Researcher: Which surface of the target does the binder cover?

Modeller: The target is a bacterial PqqD family protein, and the binder, a nanobody, covers a helix near its C-terminus and the neighbouring strand. All structures and changes in binding here are computer predictions, with no laboratory measurement behind them.

Researcher: The target sequence is MPEIDNKFRPISNDNILFKPLSDGAILFEPDSEVVHTLNPSAAYIWIHCDGNHTISDIITLIKKNFSEFELQPKDAVNSIIKEFQALGLVSSE

The starting nanobody is EVQLQASGGGLVQPGGSLRLSCAASGISISVLIMSWYRQAPGKQREVVATINTDGSTEYQDSVEGRFTISRDMAKNTVYLQMNSLKPEDTAVYFCNAGFAYVSGVEYWGQGTQVTVSS

Predicted starting complex, target first:
């Protein structure tokens, strides 16, 4: 089963610093001094990891705003959220 | 802590086979692009085989048809099956992992020696 749960609402960790760029964004982890680079769709997904959007909500937003870029928006959103989780950048509370 | 543990190297005659293993801990390989690299003495480290998150694979021309990269999700392990080994395959082999969408983090395993000698 995919991890797209209608109740799961990803929340970015408070200590991660976000800097928008012209074509994406940077995330900075102060404690480890690691820098992550996000493309525009990953950056867009990141800003909606605020605890107020389900995965389904985020998929809908991606379909509306990035449809020509994302041939399979559901798969892209799930993959990006899983990477954020694996890197410890988001959680679910 | 994410760790990659490479193993399975050894001494083998030309035409022989070996299987390398790269066991990951601290992260699921389902989210990783994983590669095998090799480095012969005095040479630059080079990519040999890659398996993407969707399971698609890519090979260096010199090993295509002889080497197969694969993975076992249940064991969280990536393999390199090396058949029809040649002396020029002699090198230290390393596994490598990175992400498809989020840049900035890359993991390396320790090397495992493969020696093919007549």
């Amino acid at each position: 089963m995919p991890e797209i749960d209608n109740k799961f609402r990803p929340i970015s960790n408070d200590n991660i610093l976000f800097k928008p760029l012209s074509d994406g964004a940077i995330l900075f982890e102060p404690d480890s001094e690691v820098v992550h680079t996000l493309n525009p769709s990953a950056a867009y997904i990141w800003i909606h990891c605020d605890g107020n959007h389900t995965i389904s909500d985020i998929i809908t937003l991606i379909k509306k705003n990035f449809s020509e870029f994302e041939l399979q928006p559901k798969d892209a959103v799930n993959s990006i959220i899983k990477e954020f989780q694996a890197l410890g950048l988001v959680s679910s509370e | 802590e994410v760790q990659l543990q490479a193993s399975g190297g050894g001494l083998v005659q030309p035409g022989g086979s070996l299987r390398l293993s790269c066991a990951a801990s601290g992260i699921s390989i389902s989210v990783l692009i994983m590669s095998w690299y090799r480095q012969a003495p005095g040479k630059q480290r080079e990519v040999v085989a890659t398996i993407n998150t969707d399971g698609s694979t890519e090979y260096q021309d010199s090993v295509e048809g002889r080497f197969t990269i694969s993975r076992d999700m249940a064991k969280n392990t990536v393999y390199l099956q090396m058949n029809s080994l040649k002396p020029e395959d002699t090198a230290v082999y390393f596994c490598n992992a990175g992400f498809a969408y989020v840049s900035g983090v890359e993991y390396w395993g320790q090397g495992t020696q493969v020696t093919v000698s007549s």

Numbering runs sequentially along each chain, without an antibody scheme. The first trial is Tyr101Arg, in the binder's CDR3 loop. The tyrosine rests on the target's Ser79, Ile80 and Glu83, with a backbone hydrogen bond to Glu83. Can this variant out-bind the starting design?

Modeller: No, it is predicted to fall far short, and has no reliable pose. Arginine could pair with Glu83, but probably cannot replace a flat ring against the helix.

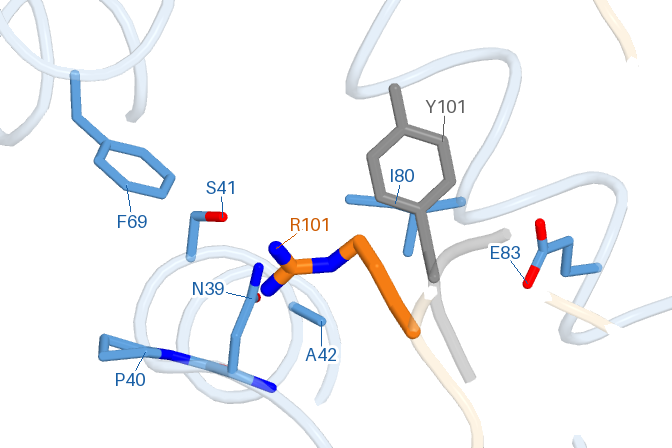
Tyr101Arg overlaid on the earlier pose near Ile80 and Glu83, with the old side chain gray, the new one orange and target residues blue. Dashes in these pictures mark polar contacts in a single prediction; only those that persist from model to model count as bonds in the text.

Researcher: In Ile27Phe + Phe99Pro, the CDR1 isoleucine contacts the target's Ala86, and the CDR3 phenylalanine its Glu83 and Leu87. Is this variant predicted to bind more strongly?

Modeller: No, it appears to bind far more weakly, with no dependable placement. Proline removes a ring and constrains the backbone, but either substitution could be responsible.

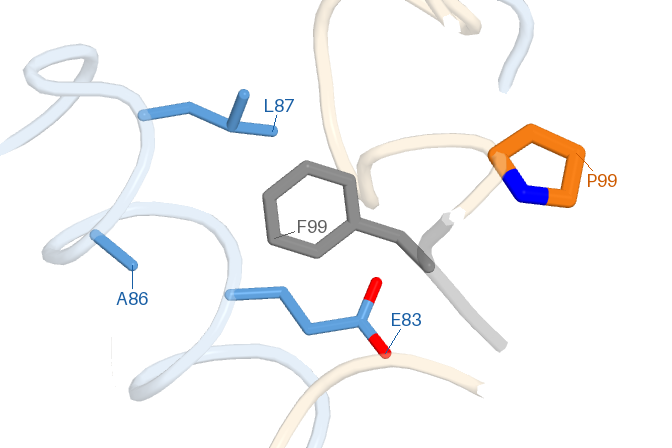
Phe99Pro overlaid on the earlier pose beside Glu83, Ala86 and Leu87.

Researcher: The binder's Val105 leans on the target's Leu87. How does binding shift, if at all, with Val105Gly?

Modeller: The prediction shifts downward and the pose becomes uncertain. Glycine has no side chain to cover the leucine and may loosen the loop.

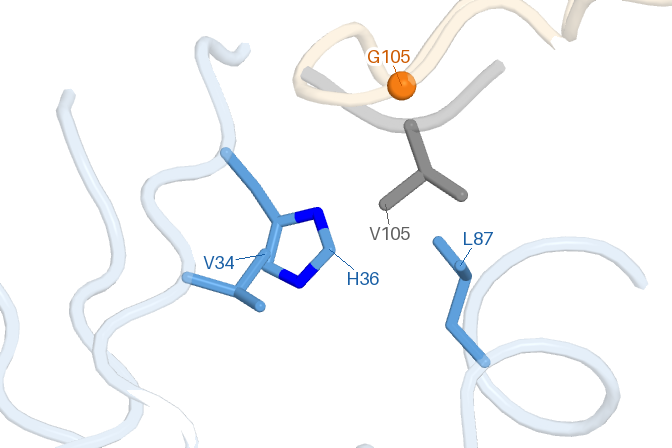
Val105Gly near Val34, His36 and Leu87.

Researcher: Gly98 in CDR3 has no steady target contact. Would swapping in Gly98Arg improve our hit?

Modeller: Yes, it is a predicted improvement and becomes the best design so far. Arg98 makes no steady contact either, and the binder's Ser103 loses a backbone hydrogen bond to the target's His36, so the contacts don't explain the gain.

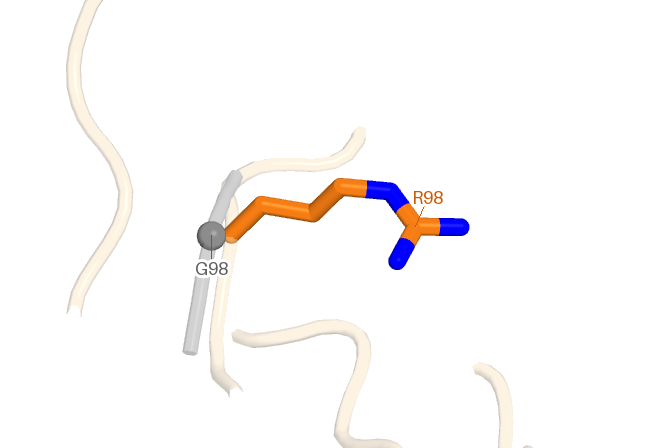
Gly98Arg, with no target residue close enough to draw.

Researcher: With Arg98 kept, Phe99 lies against the target's Glu83, Ala86 and Leu87. Can Phe99Arg out-bind that design?

Modeller: No, it falls far short in the prediction, without a trustworthy pose. A charged group probably suits the nonpolar alanine and leucine poorly.

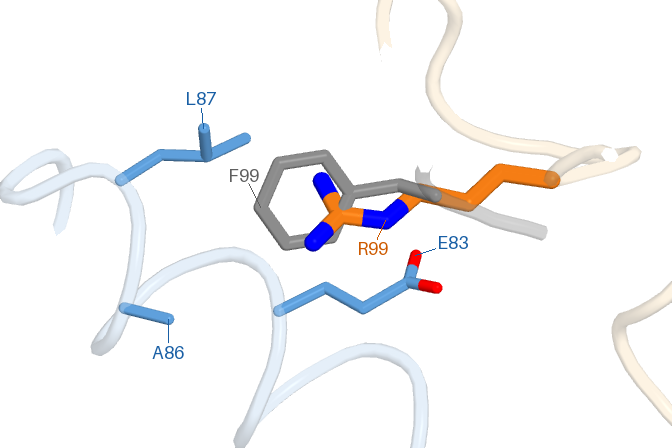
Phe99Arg beside Glu83, Ala86 and Leu87.

Researcher: Val105Ala changes the valine that covers the target's Leu87. Is it predicted to bind more strongly?

Modeller: No, it appears to bind more weakly. Alanine only grazes Leu87, suggesting that one methyl group lacks the reach.

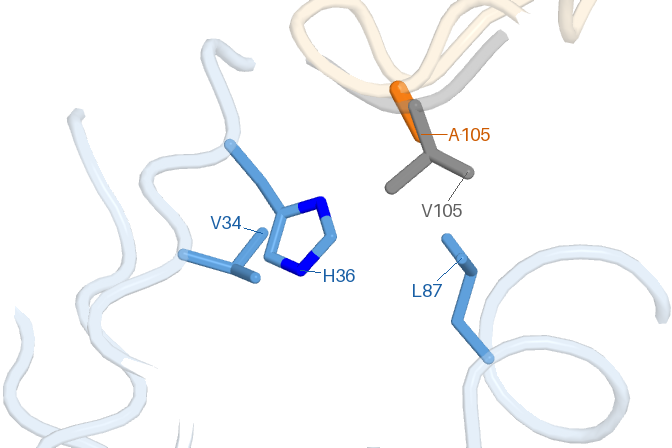
Val105Ala near Val34, His36 and Leu87.

Researcher: Val105Gly returns, now alongside Arg98, replacing the same valine on the target's Leu87. How does binding shift?

Modeller: The prediction shifts sharply downward, and the pose is again unreliable. Arg98 apparently cannot make up for the missing hydrophobic contact.

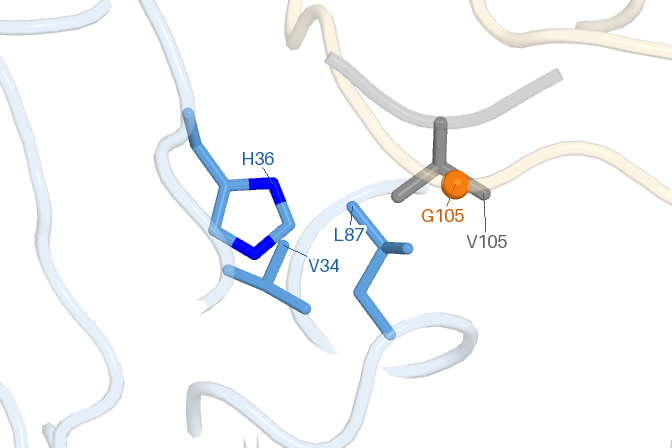
Val105Gly beside Val34, His36 and Leu87.

Researcher: The binder's Ala100 hydrogen-bonds through its backbone to the target's Glu83. Would Ala100Arg improve our hit?

Modeller: Yes, an improvement is predicted, and Arg100 joins Arg98 in the best design so far. The backbone bond persists. Positive charge near the glutamate may help, though no salt bridge appears.

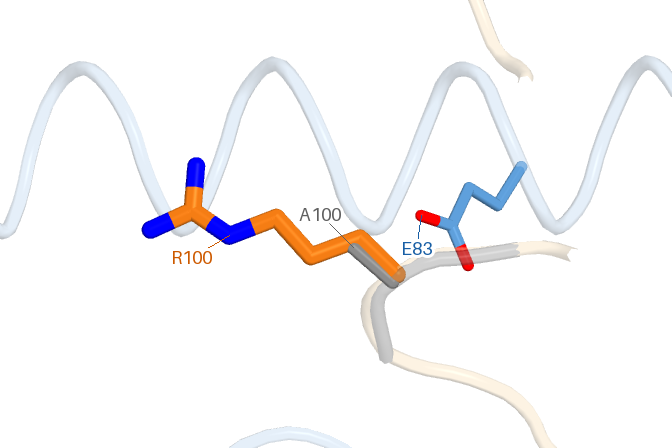
Ala100Arg beside Glu83.

Researcher: Next is Tyr101Pro + Gly104Ser. The tyrosine now spans the target's Ala76, Ser79, Ile80 and Glu83, while the glycine brushes its Val35. Can this variant out-bind the best design so far?

Modeller: No, it is predicted to fall far short, with no settled pose. Proline lacks both the aromatic ring and a backbone NH for hydrogen bonding, though the serine may also contribute.

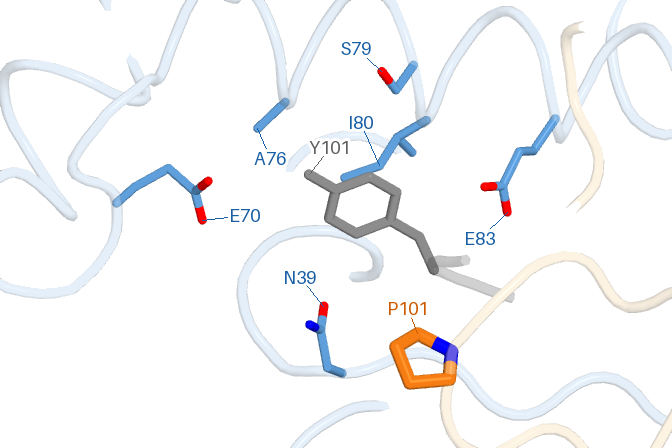
Tyr101Pro overlaid on the earlier pose near Ala76, Ser79, Ile80 and Glu83.

Researcher: Phe99Tyr + Tyr101Gln changes both rings on the target's helix, which together cover Ala76, Ser79, Ile80, Glu83, Ala86 and Leu87. Is it predicted to bind more strongly?

Modeller: No, it appears far weaker. The nanobody adopts a different pose, with Tyr99 against the target's Phe18 and Ile47, and Gln101 without a steady partner. The original fit seems lost, but neither substitution can be singled out.

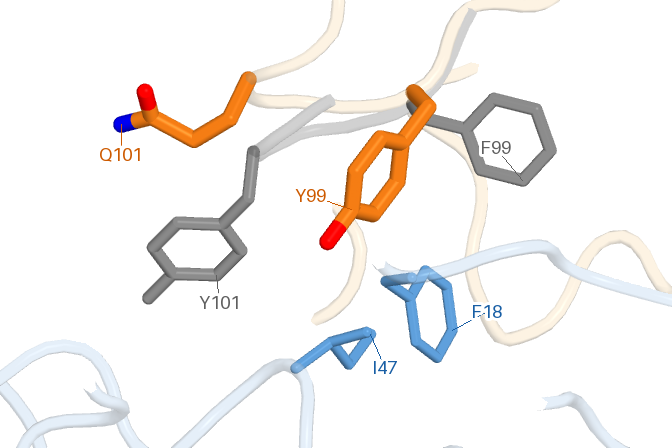
Phe99Tyr + Tyr101Gln near Phe18 and Ile47, with the old binder overlaid on the new pose.

Researcher: Tyr107 in CDR3 only skims the target's Leu87. How does binding shift with Tyr107Leu?

Modeller: It shifts far downward in the model. Leu107 has no steady contact, while the binder's Val2 gains one with the target's Ala86. That hardly explains so large a drop; perhaps the tyrosine supports the loop's shape.

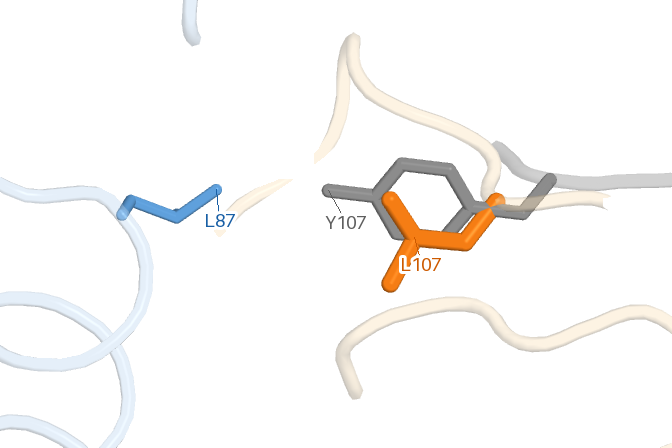
Tyr107Leu near Leu87.

Researcher: Tyr101Asn replaces only the ring lying along the target's helix from Ala76 to Glu83. Would it improve our hit?

Modeller: No, it is a large predicted setback, with no credible pose. Short, polar asparagine fails as long, charged arginine does, which points to a need for the ring's broad surface.

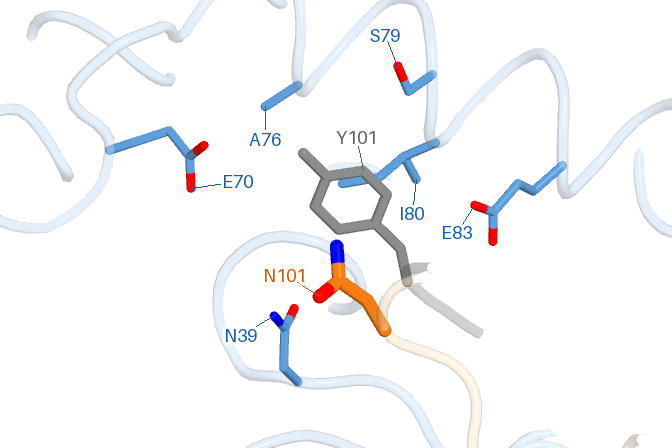
Tyr101Asn overlaid on the earlier pose near Ala76, Ser79, Ile80 and Glu83.

Researcher: Ser28 in CDR1 has no steady target contact. Can Ser28Asn out-bind the best design so far?

Modeller: No, the prediction is a tie, so serine stays. Asparagine finds no steady partner either, which probably explains why the exchange matters little.

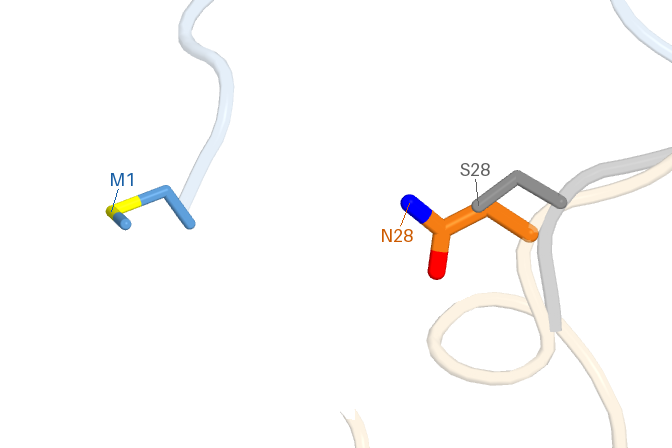
Ser28Asn near the target's Met1.

Researcher: Phe99Ser alters the side chain on the target's Glu83, Ala86 and Leu87. Is it predicted to bind more strongly?

Modeller: No, it appears much weaker, and its placement is uncertain. Serine is probably too small and polar to cover that patch.

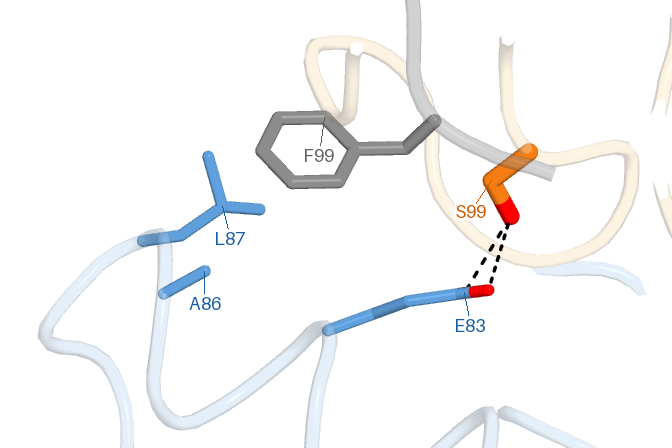
Phe99Ser beside Glu83, Ala86 and Leu87.

Researcher: In Ser30Asp + Ser103Lys, the CDR1 serine has no steady contact, and the CDR3 serine bonds backbone to backbone with the target's Thr37. How does binding shift?

Modeller: The prediction shifts upward, and both substitutions enter the best design so far. Asp30 forms a salt bridge with the target's Lys82, while Lys103 keeps the Thr37 bond. The new charge pair is a plausible cause, but neither substitution is tested alone.

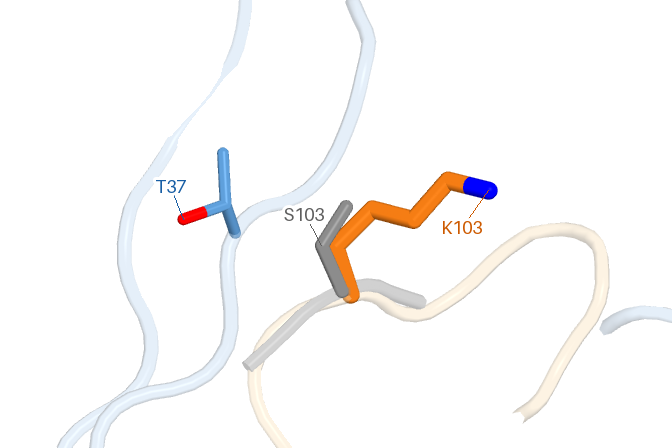
Ser103Lys beside Thr37.

Researcher: Ile27Phe + Val31Pro changes CDR1 residues touching the target's Ala86 and Lys82, respectively. Would it improve our hit?

Modeller: No, it is a major predicted setback. Phe27 loses the Ala86 contact, although Pro31 touches both Lys82 and Glu83. The ring may fit badly, or proline may distort the loop.

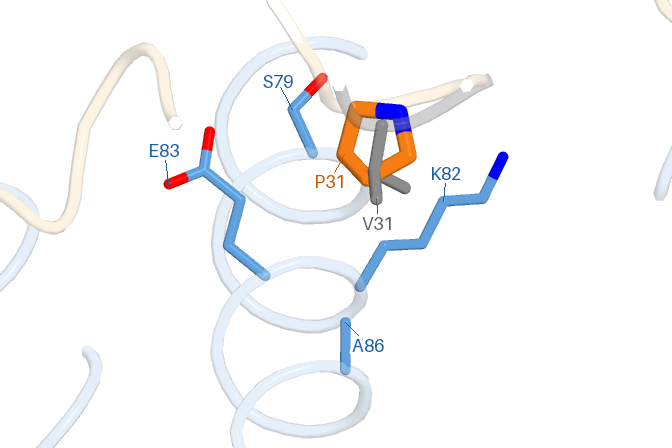
Val31Pro near Ser79, Lys82, Glu83 and Ala86.

Researcher: In Glu58Asp + Val105Gly, the CDR2 glutamate has no steady contact, and the valine still covers the target's Leu87. Can this variant out-bind the best design so far?

Modeller: No, it is predicted to fall short. Neither new residue holds a contact. Glycine is the likelier cause, since it also lowers predicted binding on its own.

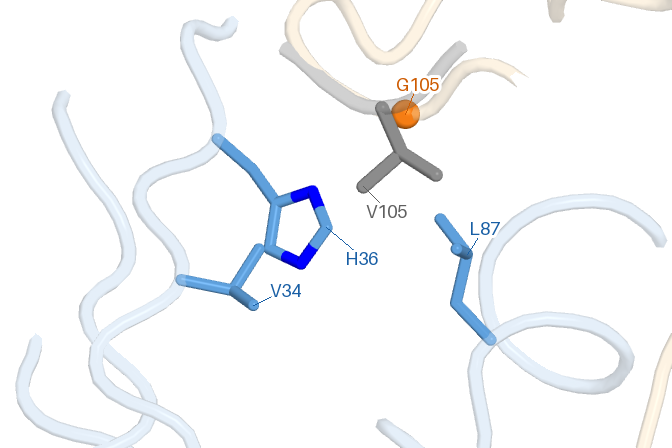
Val105Gly near Val34, His36 and Leu87.

Researcher: Phe99Leu replaces the ring on the target's Glu83, Ala86 and Leu87. Is it predicted to bind more strongly?

Modeller: No, it appears weaker, though the drop is smaller than with arginine or serine. Leucine keeps Glu83 and Leu87 but misses Ala86, and the binder's Val105 loses Leu87. Hydrophobic character seems to do part of the job, with the ring's size and shape doing the rest.

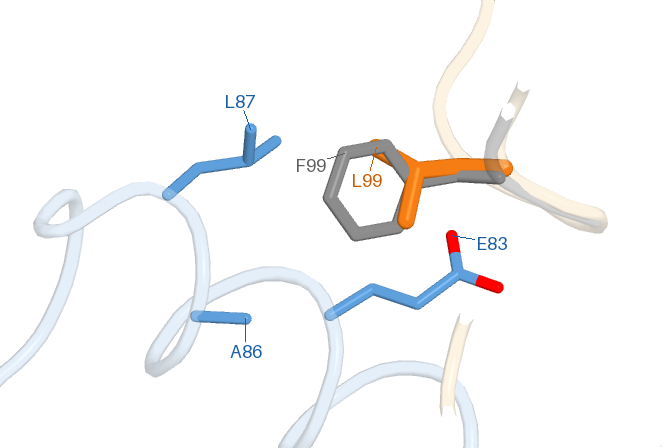
Phe99Leu beside Glu83, Ala86 and Leu87.

Researcher: Which design is best overall?

Modeller: The one carrying Ser30Asp + Gly98Arg + Ala100Arg + Ser103Lys. It is predicted to bind far better than the start, with a confidently modelled interface.

Its sequence is EVQLQASGGGLVQPGGSLRLSCAASGISIDVLIMSWYRQAPGKQREVVATINTDGSTEYQDSVEGRFTISRDMAKNTVYLQMNSLKPEDTAVYFCNARFRYVKGVEYWGQGTQVTVSS

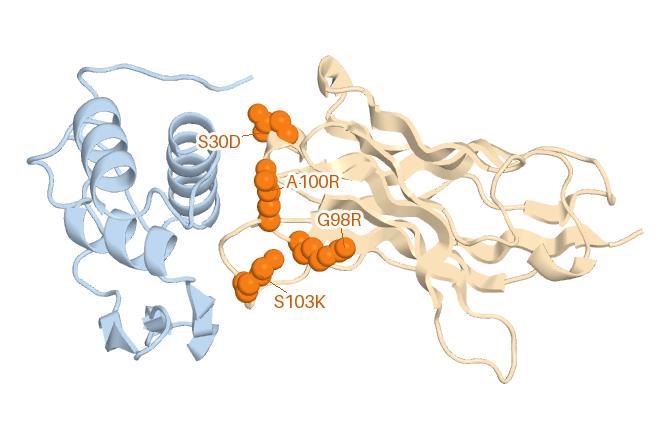
The final complex, with the target pale blue, the binder pale orange and the side chains that differ from the start as orange spheres.

Researcher: What does this target want from a binder?

Modeller: The predictions favor nonpolar cover for its helix: aromatic Phe99 and Tyr101, with Val105 on the target's Leu87. The binder's Val102, never varied, sits between strand and helix against His36, Leu38, Glu83, Phe84 and Leu87. Backbone hydrogen bonds run from binder positions 100 to 102 to the target's Glu83, and from 103 to its Thr37.

Around that core, the predictions favor arginine at binder positions 98 and 100 and, as a pair, Lys103 and Asp30, the aspartate facing the target's Lys82. They favor keeping the binder's Tyr107, and more tentatively Ile27 and Val31. They argue against replacing either central ring with a small or charged side chain, shrinking Val105, or using the proline-containing combinations tried in these loops.